The target is a tetratricopeptide repeat-containing protein, possibly one domain of it; such repeats are helical and often mediate protein-protein contacts. The binder is a nanobody of 124 residues. All structures and outcomes here are computed, not measured, so real binding could differ from what is described.

Target sequence: MKKWMFFGALLCLGLGGCATHGCDTSAPGSPCRADYLLYQNDMLQAKLLINERREENYELASALLKRAAKQDATGEAEFYQAVLLIRLGADEHQVNDMLKESADRKYPLAIALLAERTATRDQEKALIYRSQYDELDVAKSGYPSFAQALIVVNKLVARNK
Starting design: QVQLVESGGSLVQPGGSLRLSCAASGRDDKIRAMGWFRQAPGKEREFVAAISISFDVTNYADSAKGRFTLSRDNTKNTVYLQMNSLKPDDTAVYYCAAGNSLRIRSDASKYDYWGQGTQVTVSS

Computed backbone of the complex, before any changes:
């Protein structure tokens, strides 16, 4: 019995952002279930590789994130792609464009990171991102506070020297 | 085993354009990033731009942003630096550099292989 496999236990049935096909990802044998399970595994594996902080893992992590992005309605895949861009030394506009794609899908960590990255150059724009984050708290329980989100993103993008 | 050959350096008038190229030969499996540095007379070598080969991740020095464009040939180990709106301050020897890390750095000490340089002179 494999204790590390959790299939769909945390799935919000029928609430996926891209529910355009109306496919039930929780039903055994449904045509989209295999693709959804692969997406969940791709995201888990990519995050594990990124947390190991080994440069040789970054090509595989990026490939997994790009594949996961095809199914991902949450913006999480784009957020972790932005983490890799930061760690690899990408220009700020390249990073911010990826973060904006994630934030457009309301991914909280991307909104928080954009607020922080923008604060030193454009305070008005940073306040807009902060306001977007505060709107998340009104809509849903369980989101991290802005301060907690900043702690998480700062750990993810911290550089090894 | 890795050799870098720059070409395209020339004398050009202010506002003009140049395209530098850097061809890598030898063991290309050791090249993960390529970039350009420059050194003006009496100055320290400074970062211009770099690209990660696998990711197309790019970074430009502030002096290059908006004027210089780094690109790569999909089928070979050749990197190009398109330089537009050239200024006398751009006069320098331009060096191609390559490294075996995926992470691009502005620190010259992080690059393992270097070309001989090509002279760019911007003068009226």
């Amino acid at each position: 019995m494999k204790k590390w496999m959790f299939f769909g236990a945390l799935l919000c049935l029928g609430l996926g952002g891209c529910a355009t096909h109306g496919c039930d990802t929780s039903a055994p044998g449904s045509p989209c279930r295999a693709d959804y399970l692969l997406y969940q595994n791709d995201m888990l594996q990519a995050k594990l590789l990124i947390n190991e902080r080994r440069e040789e893992n970054y090509e595989l992590a990026s490939a997994l994130l790009k594949r996961a992005a095809k199914q991902d309605a949450t913006g999480e895949a784009e957020f972790y792609q932005a983490v890799l861009l930061i760690r690899l030394g990408a220009d700020e506009h390249q990073v911010n464009d990826m973060l904006k794609e994630s934030a457009d899908r309301k991914y909280p960590l991307a909104i928080a990171l954009l607020a922080e990255r923008t604060a030193t150059r454009d305070q008005e724009k940073a306040l807009i991102y902060r306001s977007q984050y505060d709107e998340l708290d009104v809509a849903k329980s369980g989101y991290p506070s802005f301060a907690q989100a900043l702690i998480v993103v700062n750990k993810l993008v911290a550089r090894n020297k | 085993q890795v050799q870098l050959v720059e070409s395209g350096g020339s004398l050009v008038q202010p506002g003009g354009s140049l395209r530098l190229s850097c061809a890598a030969s030898g063991r290309d499996d050791k090249i993960r990033a390529m970039g350009w540095f420059r050194q003006a007379p009496g100055k320290e070598r400074e970062f211009v731009a770099a690209i990660s080969i696998s990711f197309d991740v790019t970074n430009y020095a502030d002096s290059a942003k908006g004027r210089f464009t780094l690109s790569r040939d999909n089928t070979k180990n050749t990197v190009y630096l398109q330089m537009n709106s050239l200024k006398p301050d751009d006069t320098a020897v331009y060096y191609c550099a390559a490294g075996n890390s995926l992470r691009i750095r502005s620190d010259a000490s992080k690059y393992d292989y270097w070309g001989q340089g090509t002279q760019v002179t911007v003068s009226s």

Residues are numbered sequentially along each chain, not by an antibody scheme.

In the modelled complex, the nanobody reaches the target through CDR2 and CDR3. The target offers helical residues (Glu55, Tyr58, Glu59, Ser62, Leu84, Leu85, Arg87, Leu88 and Gln94) and loop residues (Gly89, Ala90, Asp91 and Arg159). This surface mixes a nonpolar patch around Leu88 with acidic side chains.

In CDR2, binder Ser54 hydrogen-bonds to Glu59, Phe55 covers Tyr58, Glu59, Ser62 and Leu88, and Val57 lies against Leu88 and Ala90. The Thr58 backbone bonds to the Asp91 backbone and to Gln94, while the Asn59 side chain reaches the Gly89 backbone. In the adjoining framework, the Tyr60 backbone bonds to Asp91. In CDR3, Ser101 and the Leu102 backbone hydrogen-bond to Glu55, Arg103 bonds to the Arg87 backbone and touches Leu88, and Ile104 pairs with Leu88, backbone to backbone. This design is the first reference.

## Candidate 1: T58I

The substitution is in CDR2, where the Thr58 backbone bonds to the Asp91 backbone and to Gln94. The candidate is predicted to destabilize the complex, and the reference stays. Ile58 keeps both backbone bonds, but Arg103 loses its bond to the Arg87 backbone and Ile104 its contact with Gly89. A likely reason is that a nonpolar side chain suits the polar surroundings of Asp91 and Gln94 less well.

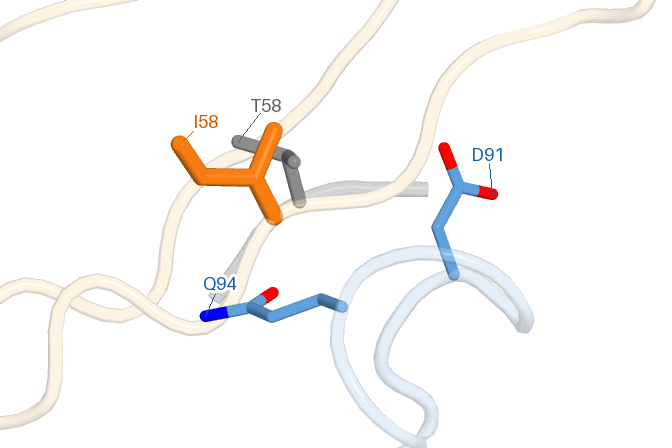
T58I in close-up, with the old side chain in gray, the new one in orange, and target residues Asp91 and Gln94 in blue. These views use one predicted model apiece and draw its polar contacts as dashes; the text follows the consensus of the predictions, so the two can differ.

## Candidate 2: T58S

The same CDR2 position now takes serine in place of the threonine whose backbone bonds to Asp91 and Gln94. The substitution is predicted to be neutral, so the reference is unchanged. Ser58 keeps the backbone pairing with Asp91 but loses the bond to Gln94. Elsewhere, Arg103 gains a salt bridge with Glu55 while Ile104 leaves Gly89. Serine retains the hydroxyl group, which may be why it is tolerated.

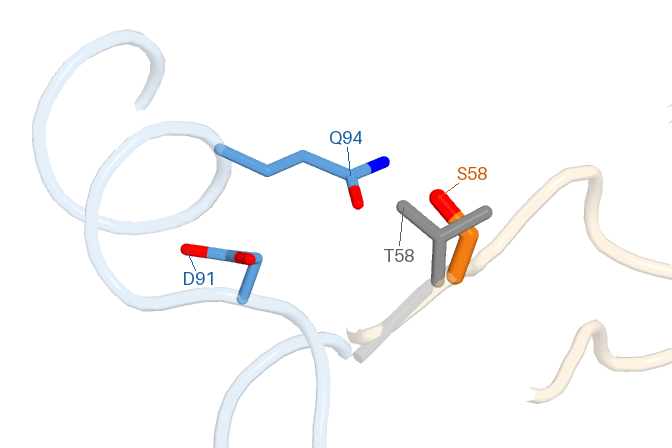
T58S beside target residues Asp91 and Gln94.

## Candidate 3: F55D

Phe55, in CDR2, covers target residues Tyr58, Glu59, Ser62 and Leu88. Replacing it with aspartate is computed to be strongly unfavorable, and the reference stands. The model does not settle on a reliable placement for the complex, so no new contacts can be read. The probable cause is a negative charge placed near Glu59, together with the loss of a large nonpolar surface.

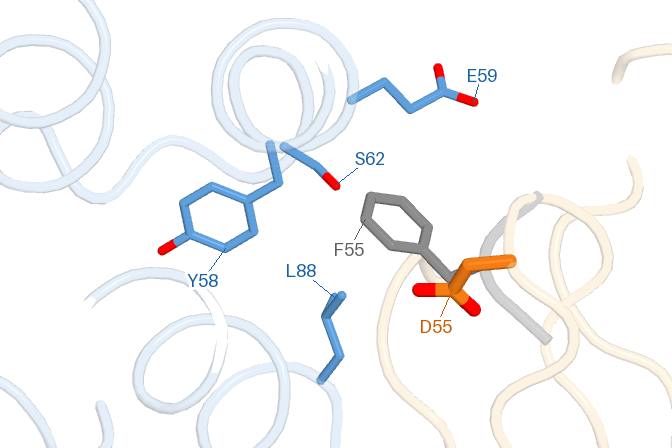
F55D laid onto the earlier design's pose, near target residues Tyr58, Glu59, Ser62 and Leu88.

## Candidate 4: N59R

At the end of CDR2, the Asn59 side chain hydrogen-bonds to the Gly89 backbone and rests against Asp91. With arginine there, affinity is expected to stay about the same, and the reference is kept. Arg59 still touches Asp91 but no longer bonds to Gly89, and Ile104 loses its contact with Gly89. Attraction between the positive charge and Asp91 may offset the lost bond.

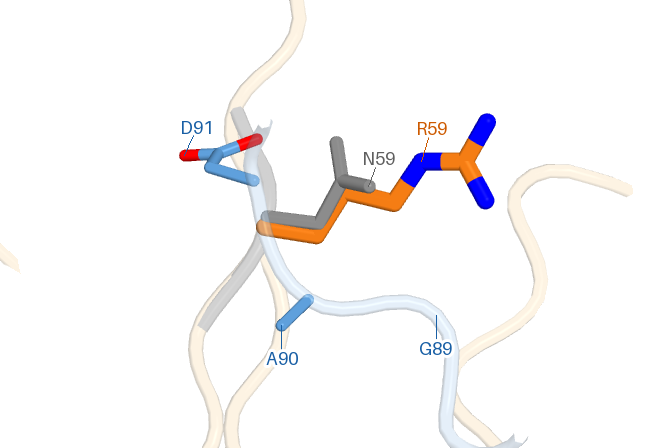
N59R beside target residues Gly89, Ala90 and Asp91.

## Candidate 5: D56E

Asp56 sits in CDR2 with only a loose contact to target Gln94. Lengthening it to glutamate is predicted to be neutral, and the reference does not change. The Glu56 backbone now hydrogen-bonds to Gln94. Since the charge is the same and the side chain has no recorded target contact of its own, little difference would be expected.

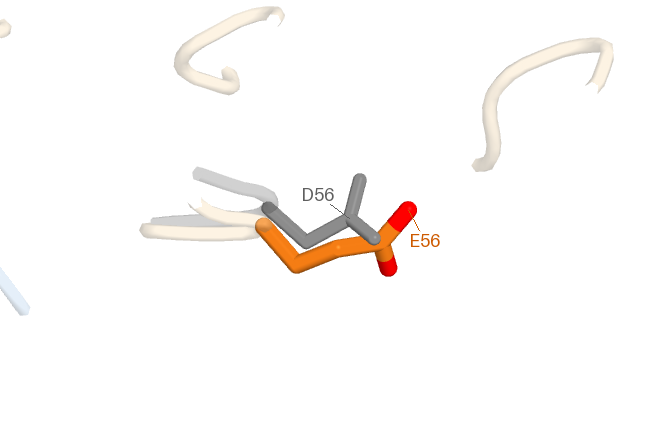
D56E, with no target residue close enough to be drawn.

## Candidate 6: F55M

This substitution returns to Phe55, the CDR2 residue lying over Tyr58, Glu59, Ser62 and Leu88. Methionine brings a large predicted gain, and F55M is carried forward in the new reference. Met55 touches Tyr58, Glu59 and Leu88, though not Ser62; Leu102 gains contact with Leu88, and Ile104 loses Gly89. A nonpolar side chain without an aromatic ring may suit this patch better, although the contacts alone do not account for so large a gain.

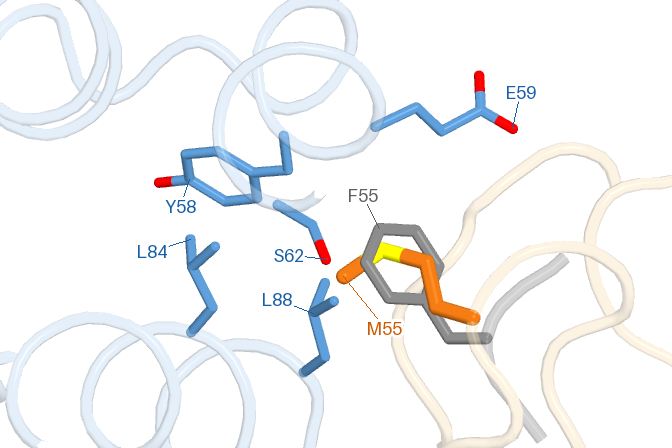
F55M among target residues Tyr58, Glu59, Ser62, Leu84 and Leu88.

## Candidate 7: M55I

In the reference, Met55 lies against Tyr58, Glu59 and Leu88. Isoleucine in its place is computed to be neither favorable nor unfavorable, so Met55 remains. Ile55 contacts Glu59 and Ser62 instead. The two side chains are both nonpolar and free of rings, which may explain why they come out level.

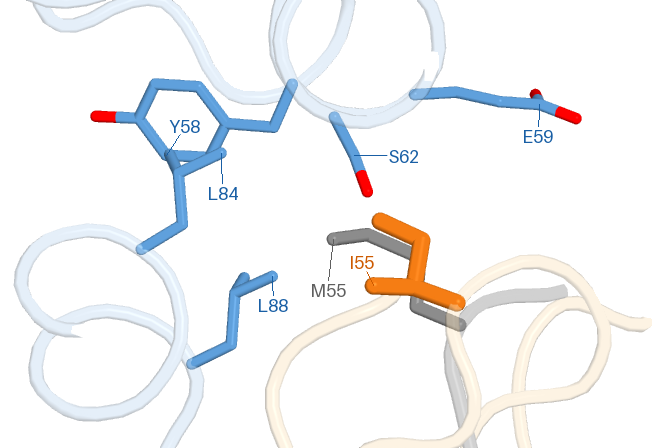
M55I among target residues Tyr58, Glu59, Ser62, Leu84 and Leu88.

## Candidate 8: S54R

Ser54, next door in CDR2, hydrogen-bonds to target Glu59 and rests against it. Its replacement by arginine leaves predicted affinity essentially level, and the reference is retained. Arg54 still touches Glu59, but the hydrogen bond is gone and no salt bridge is formed in the model. Attraction between opposite charges could nevertheless compensate for the missing bond.

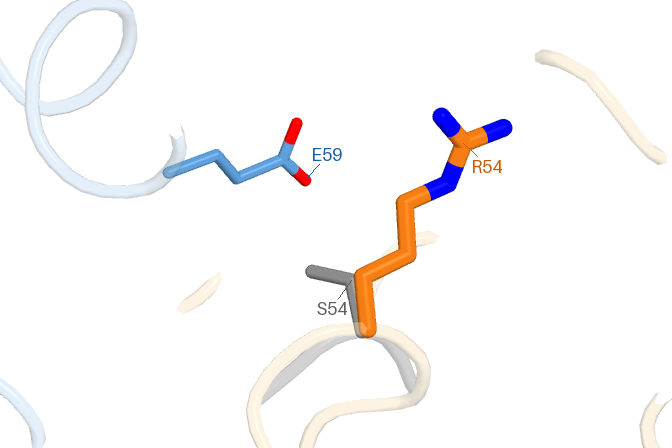
S54R beside target residue Glu59.

## Candidate 9: S54L

Here leucine replaces the same Ser54, with its hydrogen bond to Glu59. The substitution is expected to reduce affinity, and the reference holds. Leu54 stays against Glu59 without the hydrogen bond, while Leu102 in CDR3 gives up its contacts with Glu59 and Leu88. A nonpolar side chain can offer Glu59 neither a hydrogen bond nor an opposite charge, which probably contributes.

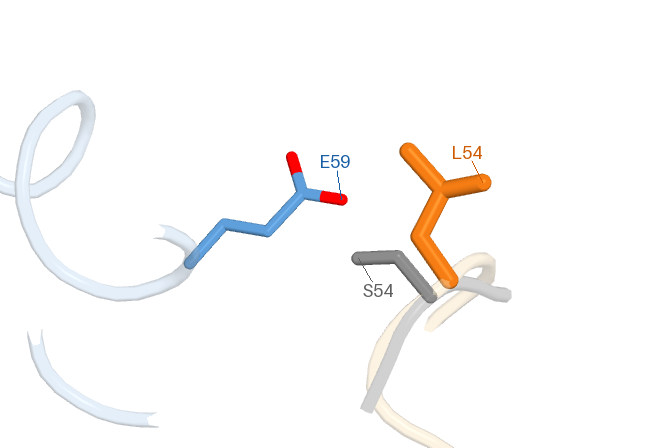
S54L beside target residue Glu59.

## Candidate 10: N59R

The substitution at Asn59 is tried again, now in the reference carrying Met55. Asn59 again bonds to the Gly89 backbone and touches Asp91. A neutral effect is predicted, and Asn59 is kept. Arg59 retains the contact with Asp91, loses the bond to Gly89, and comes near Arg159 of the target. Attraction to Asp91 and repulsion from Arg159 may roughly cancel.

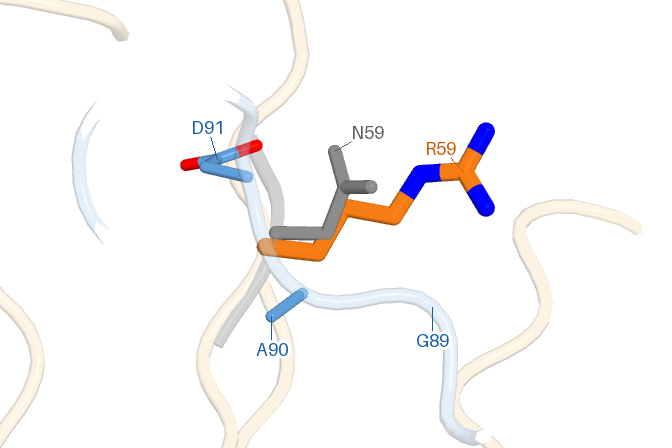
N59R in the Met55 background, beside target residues Gly89, Ala90 and Asp91.

## Candidate 11: M55Y

Met55, over Tyr58, Glu59 and Leu88, is replaced by tyrosine. A large predicted loss follows, and the reference stays. Tyr55 hydrogen-bonds to Ser62 and touches Ser62, Leu84 and Leu88, but leaves Tyr58 and Glu59; Leu102 also loses Leu88. The new hydrogen bond evidently does not compensate in the model. As with the original phenylalanine, a bulky aromatic ring seems a poorer fit than methionine.

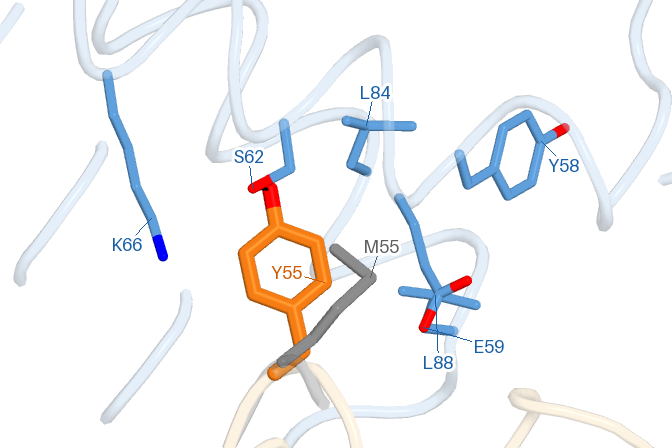
M55Y among target residues Tyr58, Glu59, Ser62, Lys66, Leu84 and Leu88.

## Candidate 12: I104R

In CDR3, Ile104 pairs with target Leu88, backbone to backbone. Arginine at this position is predicted to be deleterious, so the reference is unchanged. Arg104 has no lasting contact with the target. The hydrogen bonds from Ser101 and the Leu102 backbone to Glu55 also disappear, as does Leu102's contact with Glu59. New contacts from Met55 to Ser62, Val57 to Leu85 and Asn59 to Asp91 do not make up for this. A long charged side chain is probably ill suited to a place beside nonpolar Leu88.

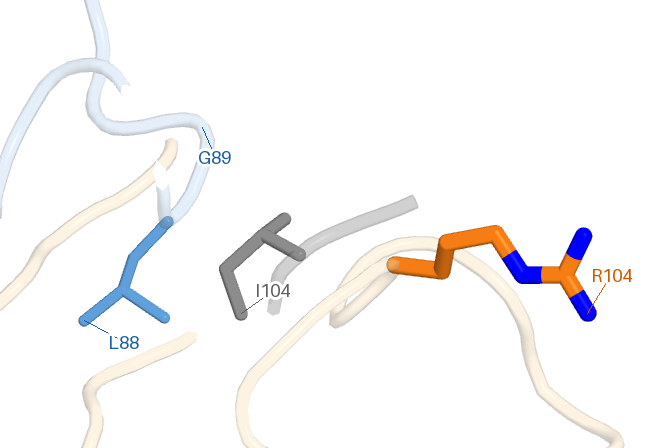
I104R beside target residues Leu88 and Gly89.

## Candidate 13: R103K

Arg103, also in CDR3, lies against target Leu88 in the reference. Exchanging it for lysine is predicted to be neutral, and Arg103 stays. Lys103 makes the same contact with Leu88. The positive charge is preserved, in keeping with the unchanged result.

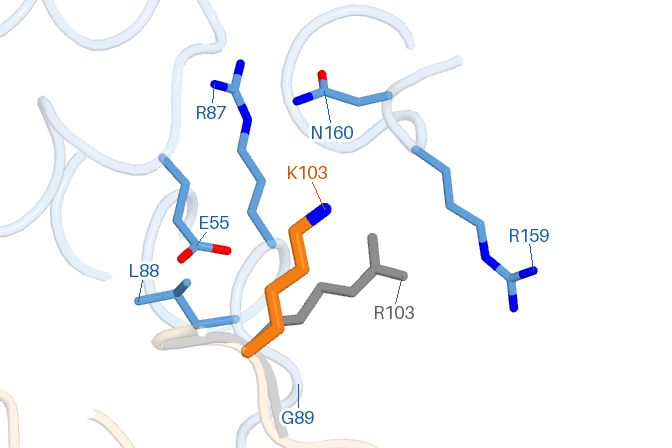
R103K near target residues Glu55, Arg87, Leu88, Gly89, Arg159 and Asn160.

## Candidate 14: S109E

Ser109 belongs to CDR3 but has no steady contact with the target. Glutamate there makes no meaningful difference to the predicted affinity, and the reference carries on. Glu109 gains no steady contact either, so the added negative charge probably lies too far from the interface to matter.

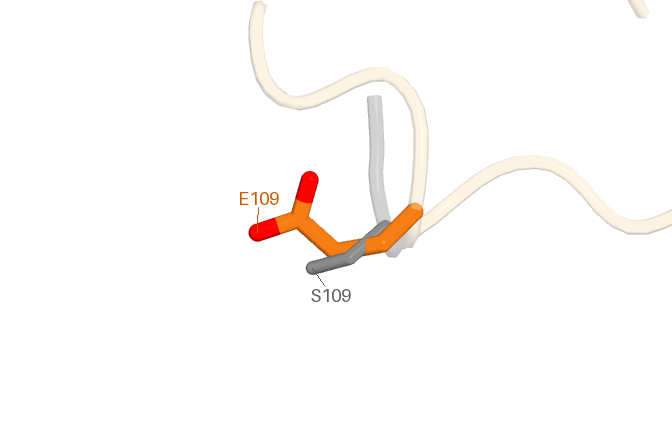
S109E, with no target residue close enough to be drawn.

## Candidate 15: L102F

The Leu102 backbone hydrogen-bonds to Glu55, and the residue touches Glu55, Glu59 and Leu88. Phenylalanine in this CDR3 position is computed to be neutral, leaving the reference as it was. Phe102 keeps every one of these contacts, and Met55 additionally reaches Ser62. Both side chains are nonpolar, which may be what counts here.

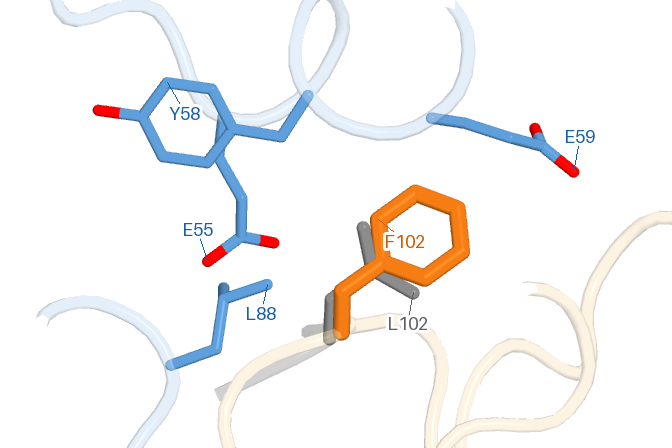
L102F among target residues Glu55, Tyr58, Glu59 and Leu88.

## Candidate 16: V57A

Val57, in CDR2, lies against target Leu88 and Ala90. Trimming it to alanine is predicted to stabilize the complex, a plain gain, and V57A joins F55M in the new reference. Ala57 makes only light contact with Leu85, Leu88, Ala90 and Gln94. Met55 now reaches Ser62, whereas Leu102 loses Leu88. The smaller side chain may let the neighboring residues settle better, but the contacts do not clearly explain the gain.

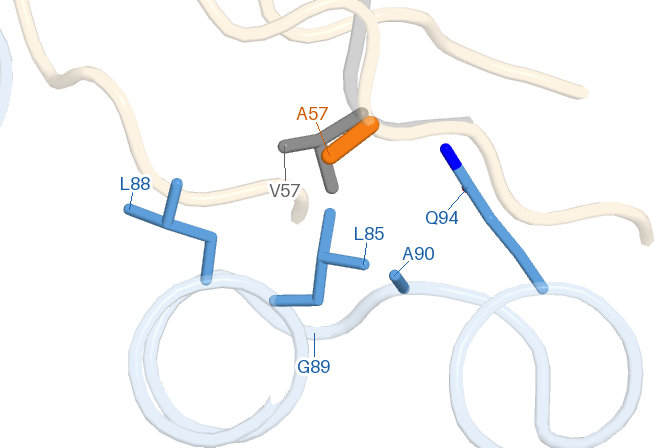
V57A near target residues Leu85, Leu88, Gly89, Ala90 and Gln94.

## Candidate 17: M55I

With Ala57 in place, Met55 touches Tyr58, Glu59, Ser62, Leu84 and Leu88, and isoleucine is tested there again. The substitution is predicted to be neutral once more, so Met55 is retained. Ile55 keeps all these contacts except Leu84, and Leu102 regains Leu88. The shared nonpolar, ring-free character again fits the even result.

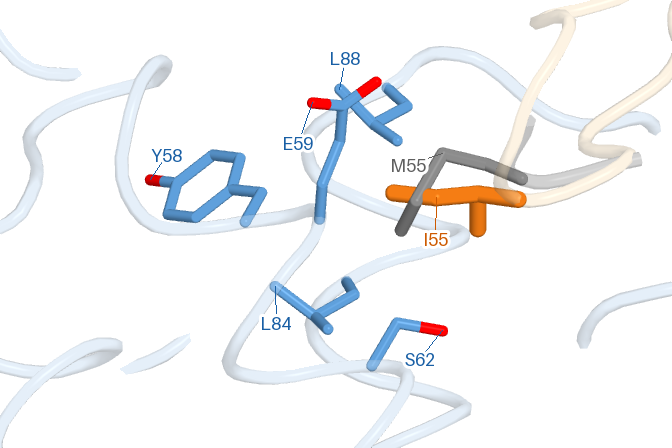
M55I in the Ala57 background, among target residues Tyr58, Glu59, Ser62, Leu84 and Leu88.

## Candidate 18: D107E

Asp107 is a CDR3 residue without steady target contact. Its change to glutamate is expected to leave affinity about where it was, and the reference remains. Glu107 makes no steady contact, and the negative charge is conserved, so there is little to shift the prediction.

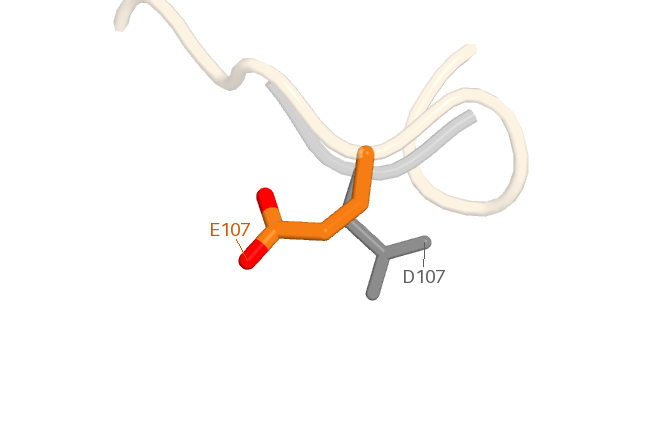
D107E, with no target residue close enough to be drawn.

## The best design

The overall best is the starting design with F55M + V57A, and its predicted gain over the start is large.

Final design: QVQLVESGGSLVQPGGSLRLSCAASGRDDKIRAMGWFRQAPGKEREFVAAISISMDATNYADSAKGRFTLSRDNTKNTVYLQMNSLKPDDTAVYYCAAGNSLRIRSDASKYDYWGQGTQVTVSS

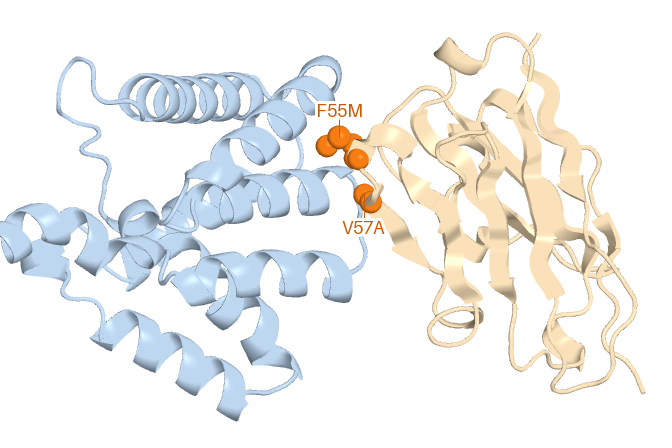
The whole final complex, with the target in pale blue, the binder in pale orange, and the substituted side chains Met55 and Ala57 as orange spheres.

## What this target wants from a binder

The predictions favor a nonpolar, ring-free side chain at binder position 55, over Tyr58, Glu59, Ser62 and Leu88. Methionine and isoleucine come out level, phenylalanine and tyrosine fall well behind methionine, and aspartate fares badly even against phenylalanine. At position 57, small alanine is favored over valine, though the reason is uncertain.

Position 54 faces Glu59, where serine or arginine is predicted to serve and leucine to cost affinity. Position 58 appears to need a hydroxyl-bearing residue: threonine and serine are level, while isoleucine is worse. Position 59 accepts asparagine or arginine beside Asp91.

In CDR3, the predictions favor keeping isoleucine at 104, whose backbone pairs with Leu88, and avoiding arginine there. Position 102 accepts leucine or phenylalanine, and position 103 either arginine or lysine. Ser101 also bonds to Glu55 but was never varied. Conservative or distant changes, at 56, 107 and 109, are predicted to matter little.